The starting design is a 121-residue nanobody, modelled against a UspA domain-containing protein from Bacilli with its CDR3 loop lying along a target strand.

Target: MKELTDFEVKIHRYNRILVAIDSDDFVSSKPAFEYACTTARLFDIPLGIVTVLETGDLNIFQTLSPDTLSDRRSEVAHLVDTYVEKAKAFGVLEVTPYLSEGKPGHVIVDTIIPEFKPDLVVVGSERKNNRSTIGSQAAHIVRYAPCSVIVVRN

Starting design: QVQLVESGGGLVQAGGSLRLSCTASGYSIIDANLAWYRQAPGKERELVAAIDSGGSTNYADSVKGRFTISRDNTKNTVSLQMDSLKPEDTAVYYCNAKLRLGDSSIIWHFWGQGTQVTVSS

Here is the predicted structure of the unmutated complex.
Amino acid sequence: MKELTDFEVKIHRYNRILVAIDSDDFVSSKPAFEYACTTARLFDIPLGIVTVLETGDLNIFQTLSPDTLSDRRSEVAHLVDTYVEKAKAFGVLEVTPYLSEGKPGHVIVDTIIPEFKPDLVVVGSERKNNRSTIGSQAAHIVRYAPCSVIVVRN
Amino acid sequence: QVQLVESGGGLVQAGGSLRLSCTASGYSIIDANLAWYRQAPGKERELVAAIDSGGSTNYADSVKGRFTISRDNTKNTVSLQMDSLKPEDTAVYYCNAKLRLGDSSIIWHFWGQGTQVTVSS
Repeated sequence: MKELTDFEVKIHRYNRILVAIDSDDFVSSKPAFEYACTTARLFDIPLGIVTVLETGDLNIFQTLSPDTLSDRRSEVAHLVDTYVEKAKAFGVLEVTPYLSEGKPGHVIVDTIIPEFKPDLVVVGSERKNNRSTIGSQAAHIVRYAPCSVIVVRN
Repeated sequence: QVQLVESGGGLVQAGGSLRLSCTASGYSIIDANLAWYRQAPGKERELVAAIDSGGSTNYADSVKGRFTISRDNTKNTVSLQMDSLKPEDTAVYYCNAKLRLGDSSIIWHFWGQGTQVTVSS
């Protein structure tokens, strides 16, 4: 193993972080958001914040009135504004919000990652029956993202 | 829901032309900033052309003089005329819309599924 014997550890760091937040689950999003903000501040690197308004359950959204959908969009946008303000107050200098609609894991992997070009994606876990689990959207990101992924558990 | 659907891709010989079209549904594009991006295999997605709500355009250096972006707000479409095509233009081309929804100033980002353009030598 001459290559390993001659190997020297060099600094490995991330240069662009994307954190995915769930607009309906602050508790699961909080640890992931805090980790992403801490890392972005420590290394003075860009932070992207993505929230996708889930339309993957089409039956529910197909029956929503236009006024109800508009209200949901406004709520999610204001929530993301709050996350941006909290990141900036914590000392993250470059923060970019991303909002979209669809299946969160697919939208993030297929569109937001190619746009923001992160080398690290940070996602939260879900709580079910007082256990931390990896949800289907986070699992899709872990499986298909072209970059490193950290799942921050509760 | 907002959907973007691209059309007009295909196989063409070098020096040829294609016209891509992208139709939005579920929202009016009149106030949107619209763009075409492309992604070749193993490469990062890159901006090709953009057109803002006022009609101002911007192009990647590699396509200036060959590609023309346009919008038709009455048909809810954005188009990309691609002339003098080169093998290097081979990629999946994506329509992108950036627009405000709801009562916030924050921009929502929408993407099409993509259309393949292949330029043979």

Residues are numbered sequentially along each chain, without an antibody numbering scheme. Binder I106, W108 and H109 rest against the target's P97–E101 strand and its flanking helices, while binder K98 forms a salt bridge with target E115. Framework residues E44, R45 and W111 add contacts nearby. All structures here are models, and every verdict on binding is a prediction from them, not a measurement.

## Candidate 1

How does the binder fare with L101D/H109M?

Prediction: Computed binding goes down. Binder L101 lay against target R73, while H109 touched target Y98 and hydrogen-bonded to E115. Methionine cannot keep that side-chain bond, but the candidate has no reliable placement, so neither substitution can be singled out.

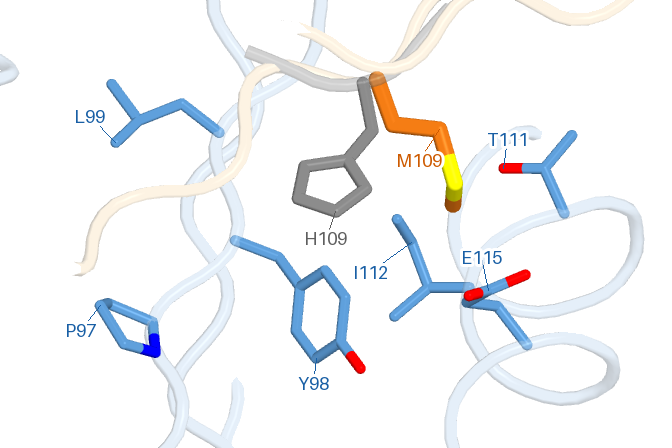
H109M near target Y98, T111 and E115, with the old side chain gray, the new one orange and target residues blue, as in all close-ups. Throughout, dashed lines are the polar contacts of just the one model drawn; the text follows the consensus of the predictions, so the two can differ.

## Candidate 2

What follows from K98Y/W108H?

Prediction: The calculation disfavors the pair. Tyrosine lacks the charge that paired binder K98 with target E115, and histidine is smaller than the tryptophan that spanned target L53, R73 and L99–E101. Either loss could matter, but the new contacts are too uncertain to read.

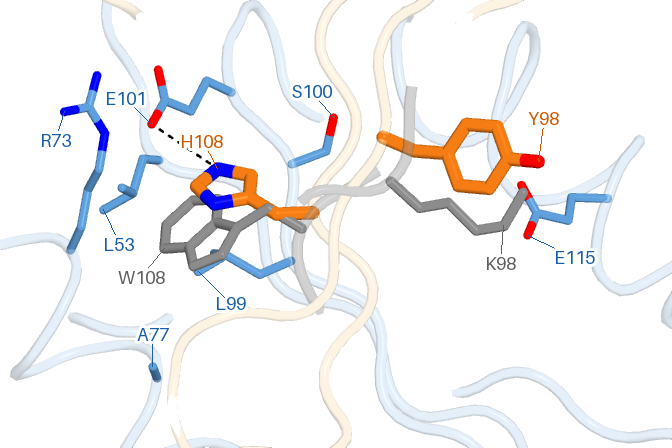
K98Y/W108H with target R73, L99 and E115.

## Candidate 3

Does I106V/W108D help or hurt?

Prediction: Computed binding falls. Binder I106 nestled among target V80, D81, P97 and L99. Shortening it while trading the neighboring tryptophan for a small acid plausibly removes too much nonpolar surface, although the model settles on no dependable arrangement.

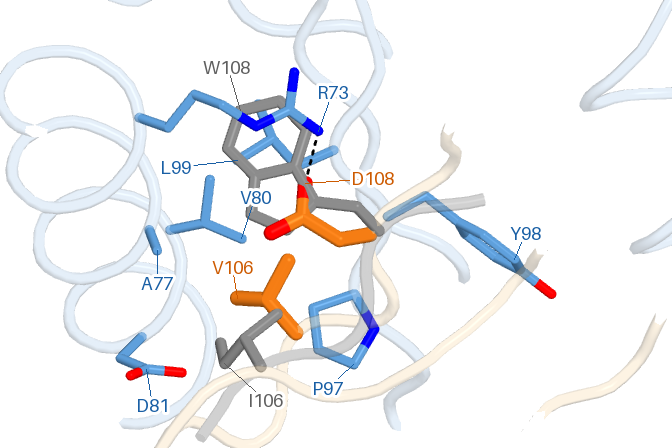
I106V/W108D with target R73, V80, P97 and L99.

## Candidate 4

What does L101E/W108Y do?

Prediction: This candidate is disfavored. Both original binder residues touched target R73. Glutamate could in principle pair with that arginine, and tyrosine remains aromatic, but no trustworthy complex emerges to show either interaction.

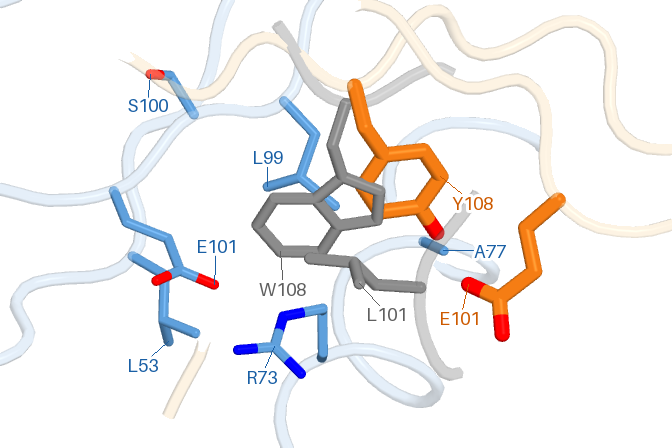
L101E/W108Y with target L53, R73 and L99.

## Candidate 5

How does K98S/F110L compare?

Prediction: Computed binding drops. Serine cannot replace the binder's salt bridge to target E115, and leucine removes the ring that lay against target E101. With the docking uncertain, these remain possible causes only.

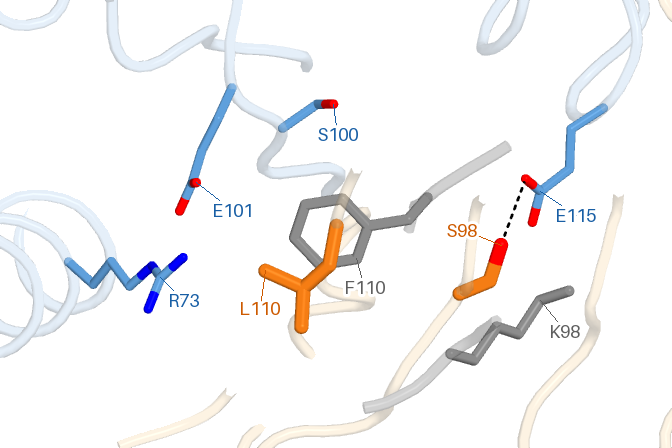
K98S/F110L with target R73, E101 and E115.

## Candidate 6

What is the effect of I106H/W108D?

Prediction: The calculation disfavors it. Both hydrophobic binder side chains that met target L99 become polar, which probably suits that surface poorly. The model cannot place this binder with any certainty.

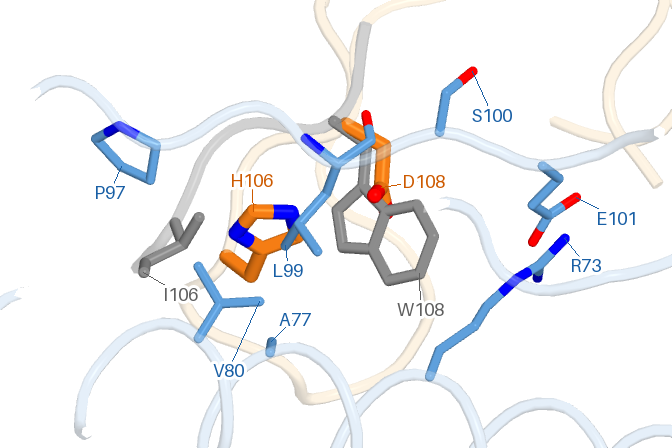
I106H/W108D laid onto the earlier design's pose, with target R73, V80 and L99.

## Candidate 7

Where does G102R/F110L leave the design?

Prediction: Computed binding goes down. Binder G102 only grazed target S70 and S74, and F110 rested on target E101. Arginine may crowd the loop, or the ring may be missed; the unreliable model cannot say. The starting design remains the best design so far.

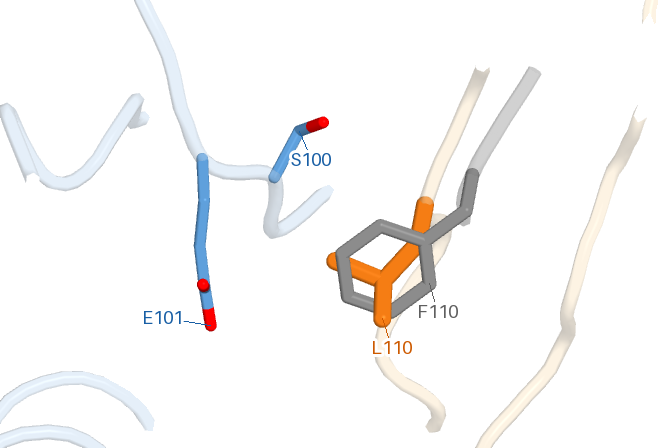
F110L beside target S100 and E101.

## Candidate 8

What happens with D103G/H109F?

Prediction: Computed binding rises sharply, and this becomes the best design so far. Binder position 103 gives up hydrogen bonds to target S74 and H78. F109 loses histidine's bond to target E115 but keeps the backbone pairing with L99, and its ring now fits among target Y98, S100, T111, I112 and E115.

A nonpolar ring plausibly suits this groove between strand and helix, though the substitutions are not tested separately. The whole binder also shifts: its V2 backbone bonds to target R73, its L101 leaves that arginine, and its W108 leaves target L53 and S100.

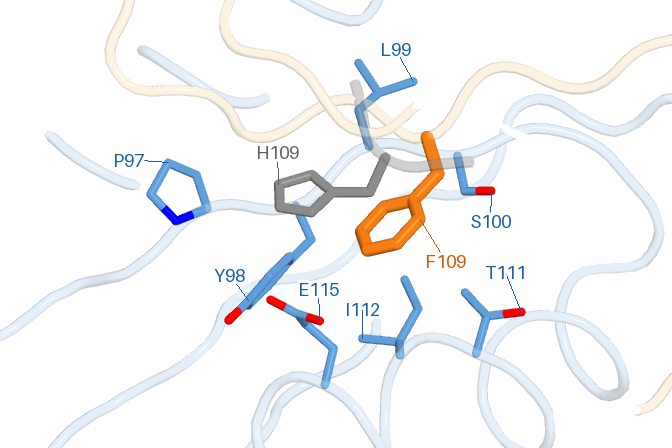
H109F among target Y98, S100, T111, I112 and E115.

## Candidate 9

With D103G/H109F carried forward, what does W108D do alone?

Prediction: It is disfavored by the calculation. Binder W108 covered target R73, A77 and L99. Aspartate gains a salt bridge with R73 and still touches L99, but loses A77, while the backbone bond to R73 passes from binder V2 to F109. A charge pair apparently does not repay the loss of a broad ring.

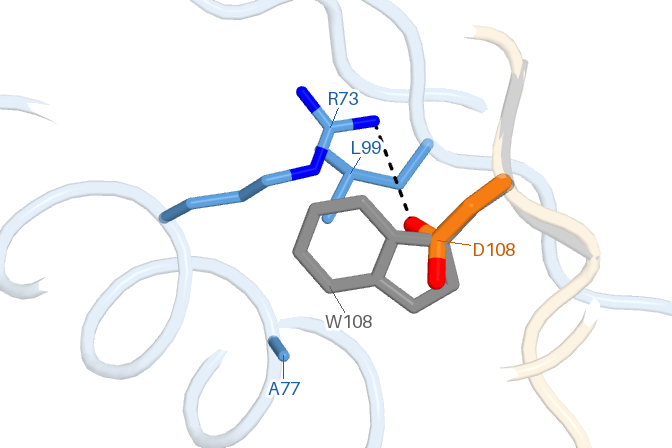
W108D with target R73, A77 and L99.

## Candidate 10

How does the binder respond to F110V?

Prediction: Computed binding falls steeply. Binder F110 lay against target R73, whereas valine makes no lasting contact, and a new backbone bond from binder F109 to target S100 does not compensate. Aromatic rings pair well with arginine, and valine is probably too short to reach it.

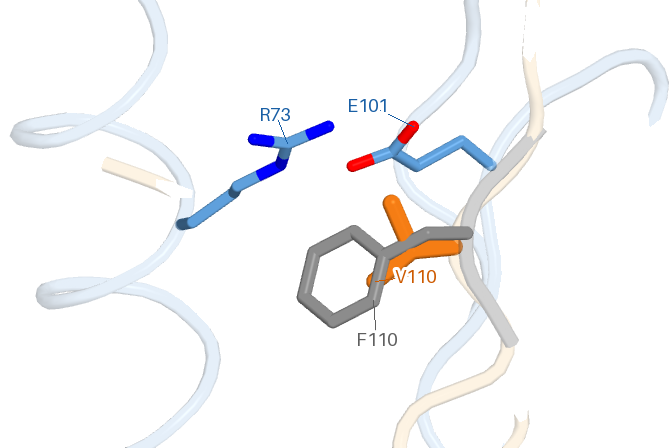
F110V near target R73 and E101.

## Candidate 11

What comes of I106G?

Prediction: Computed binding declines. Binder I106 filled the space by target A77, V80 and P97; glycine only skims the surface. Binder S105 gains hydrogen bonds to target D81, but K98 loses its salt bridge with target E115. Lost hydrophobic packing and a looser backbone are likely contributors.

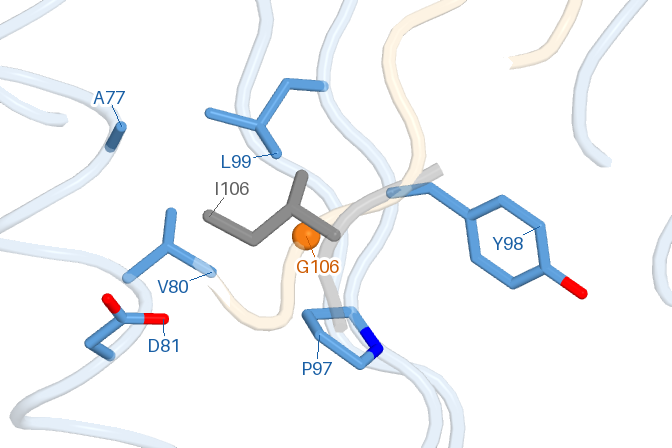
I106G with target A77, V80, P97 and L99.

## Candidate 12

How does K98E/S104W fare?

Prediction: It is strongly disfavored. Binder K98 paired with target E115, and S104 hydrogen-bonded to target D81. Glutamate would face a like charge, and tryptophan might crowd the helix, but no credible pose is available to confirm either.

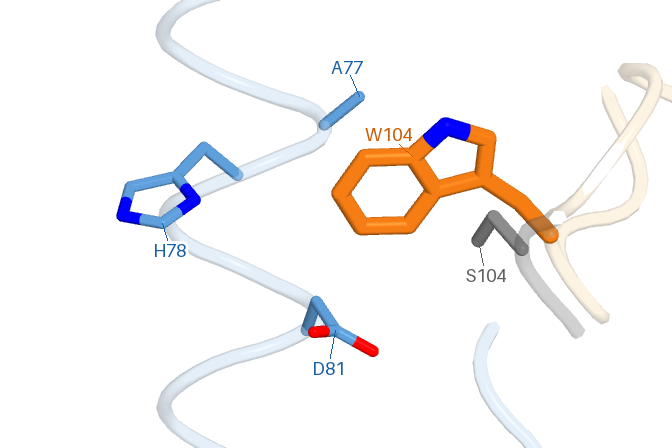
S104W near target A77, H78 and D81.

## Candidate 13

What about S104R/S105Y?

Prediction: Computed binding drops greatly. Binder S104 bonded to target D81, while S105 just brushed target P97. Arginine might seem a natural partner for D81, yet the binder finds no clear placement. Two bulky residues may be too much for this part of the loop.

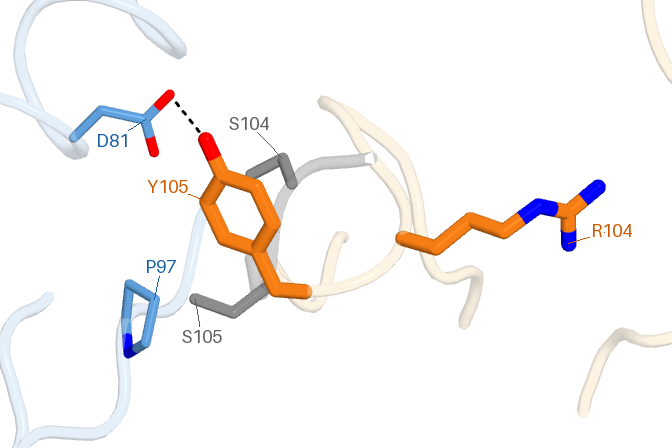
S104R/S105Y with target D81 and P97.

## Candidate 14

Does L99M in the binder change anything?

Prediction: The calculation strongly favors it, making this the best design so far. Neither leucine nor methionine at this position keeps in contact with the target, so contacts do not explain the gain. An effect on the shape of CDR3 is possible but unproven.

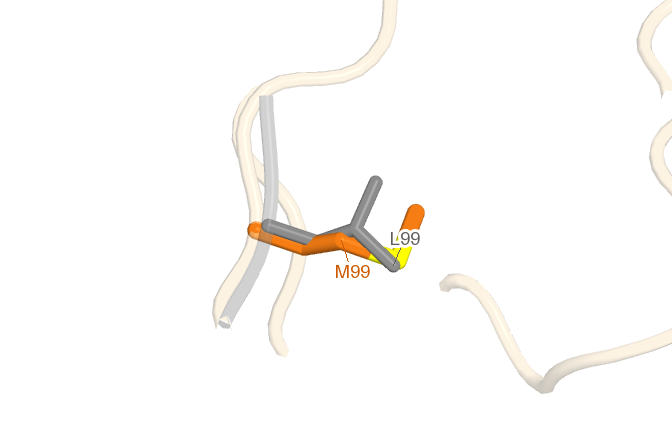
Binder L99M, with no target residue close enough to draw.

## Candidate 15

On top of L99M, what does G103D/S105P do?

Prediction: Computed binding goes up, and both substitutions are kept. Binder position 103 returns to aspartate, still without a steady target contact, and P105 touches target P97 as serine did. Proline may stiffen the loop usefully, but the contacts reveal no cause and the credit cannot be divided.

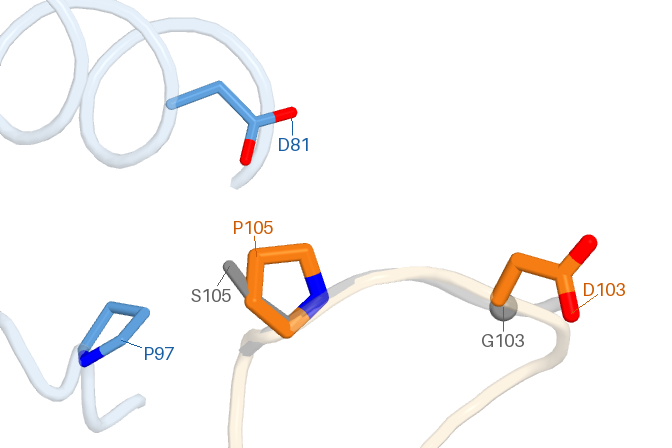
G103D/S105P with target D81 and P97.

## Candidate 16

What results from I106A/F110Y?

Prediction: The pair is heavily disfavored. Binder I106 touched target A77, V80, P97 and L99; alanine retains only L99. Binder Y110 leaves target R73 to contact and hydrogen-bond with E101. The binder shifts, gaining contacts with target D81 and between its L101 and target R73, but its Q1 and V2 lose their bonds to that arginine. The losses echo those from I106G and F110V, so both substitutions may contribute.

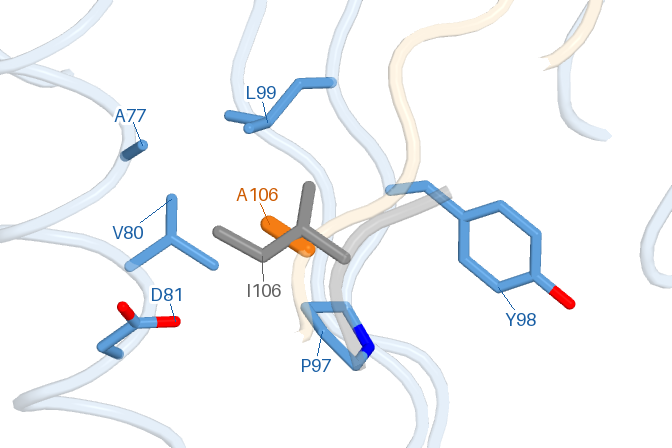
I106A with target A77, V80, P97 and L99.

## Candidate 17

How does I107E/W108F compare?

Prediction: Computed binding goes far down. Binder I107 paired its backbone with target P97 and L99 and leaned on Y98, while W108 covered target R73 and L99. A charged residue may unsettle that pairing, and phenylalanine offers less surface, but the modelled complex is too doubtful to tell.

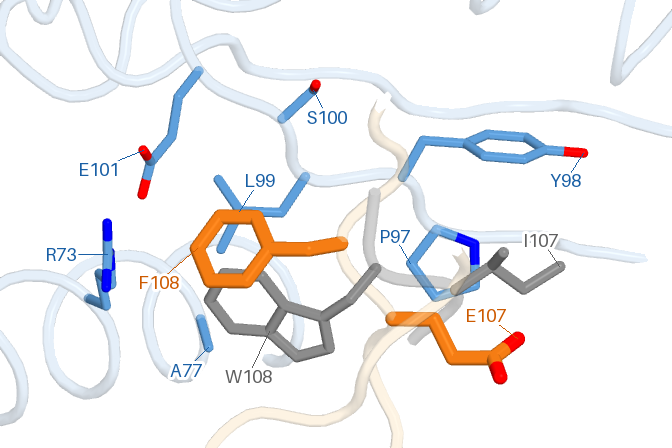
I107E/W108F with target R73, P97, Y98 and L99.

## Candidate 18

What is the effect of I107V?

Prediction: Computed binding is essentially unchanged, and the binder keeps I107. Valine preserves the backbone bonds to target P97 and L99 and the contact with Y98. Both residues are β-branched and suit strands, so isoleucine's extra carbon appears dispensable.

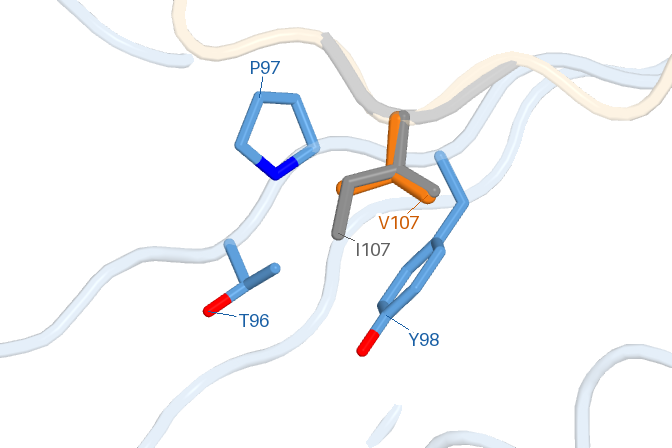
I107V with target T96, P97 and Y98.

## What the predictions favor

The best design overall is candidate 15, which carries L99M/S105P/H109F relative to the start, with D103 restored. Its predicted binding is far stronger than the starting design's, and its interface is modelled with confidence.

Final design: QVQLVESGGGLVQAGGSLRLSCTASGYSIIDANLAWYRQAPGKERELVAAIDSGGSTNYADSVKGRFTISRDNTKNTVSLQMDSLKPEDTAVYYCNAKMRLGDSPIIWFFWGQGTQVTVSS

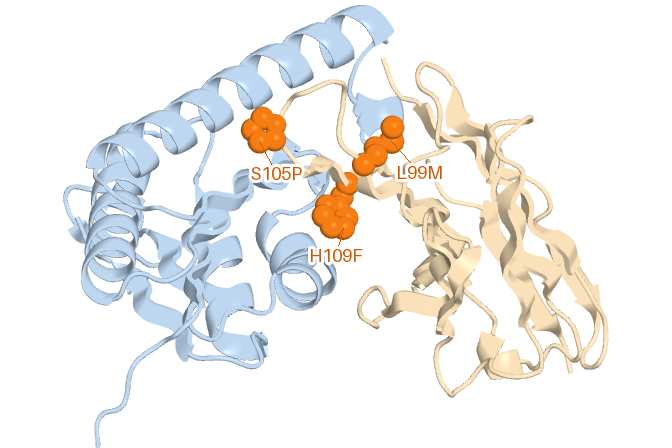
The final complex, with the target pale blue, the binder pale orange and side chains that differ from the start as orange spheres.

The predictions favor a CDR3 that pairs its backbone with the target strand at P97 and L99, through binder positions 107 and 109, and fills the surfaces on either side with hydrophobic residues. Position 106 does best with isoleucine against target A77, V80, P97 and L99. Position 107 accepts isoleucine or valine over target Y98. Tryptophan at 108 and phenylalanine at 110 both meet target R73, while phenylalanine at 109 occupies the groove by target Y98, T111 and I112.

Around this core, binder K98 supplies a positive charge for target E115, and the framework contributes through Q1 and V2 at target R73 and W111 at target S100 and T111. Methionine at binder position 99 is favored for reasons the contacts leave open, and proline at 105 belongs to a favored pair.

The calculation argues against stripping the side chain from binder position 106, shrinking 110 to valine, or trading W108 for an acid, even one that forms a salt bridge. Replacing K98, charging position 107 and adding bulk at 104 and 105 also look unpromising, though that evidence comes only from paired substitutions with uncertain structures.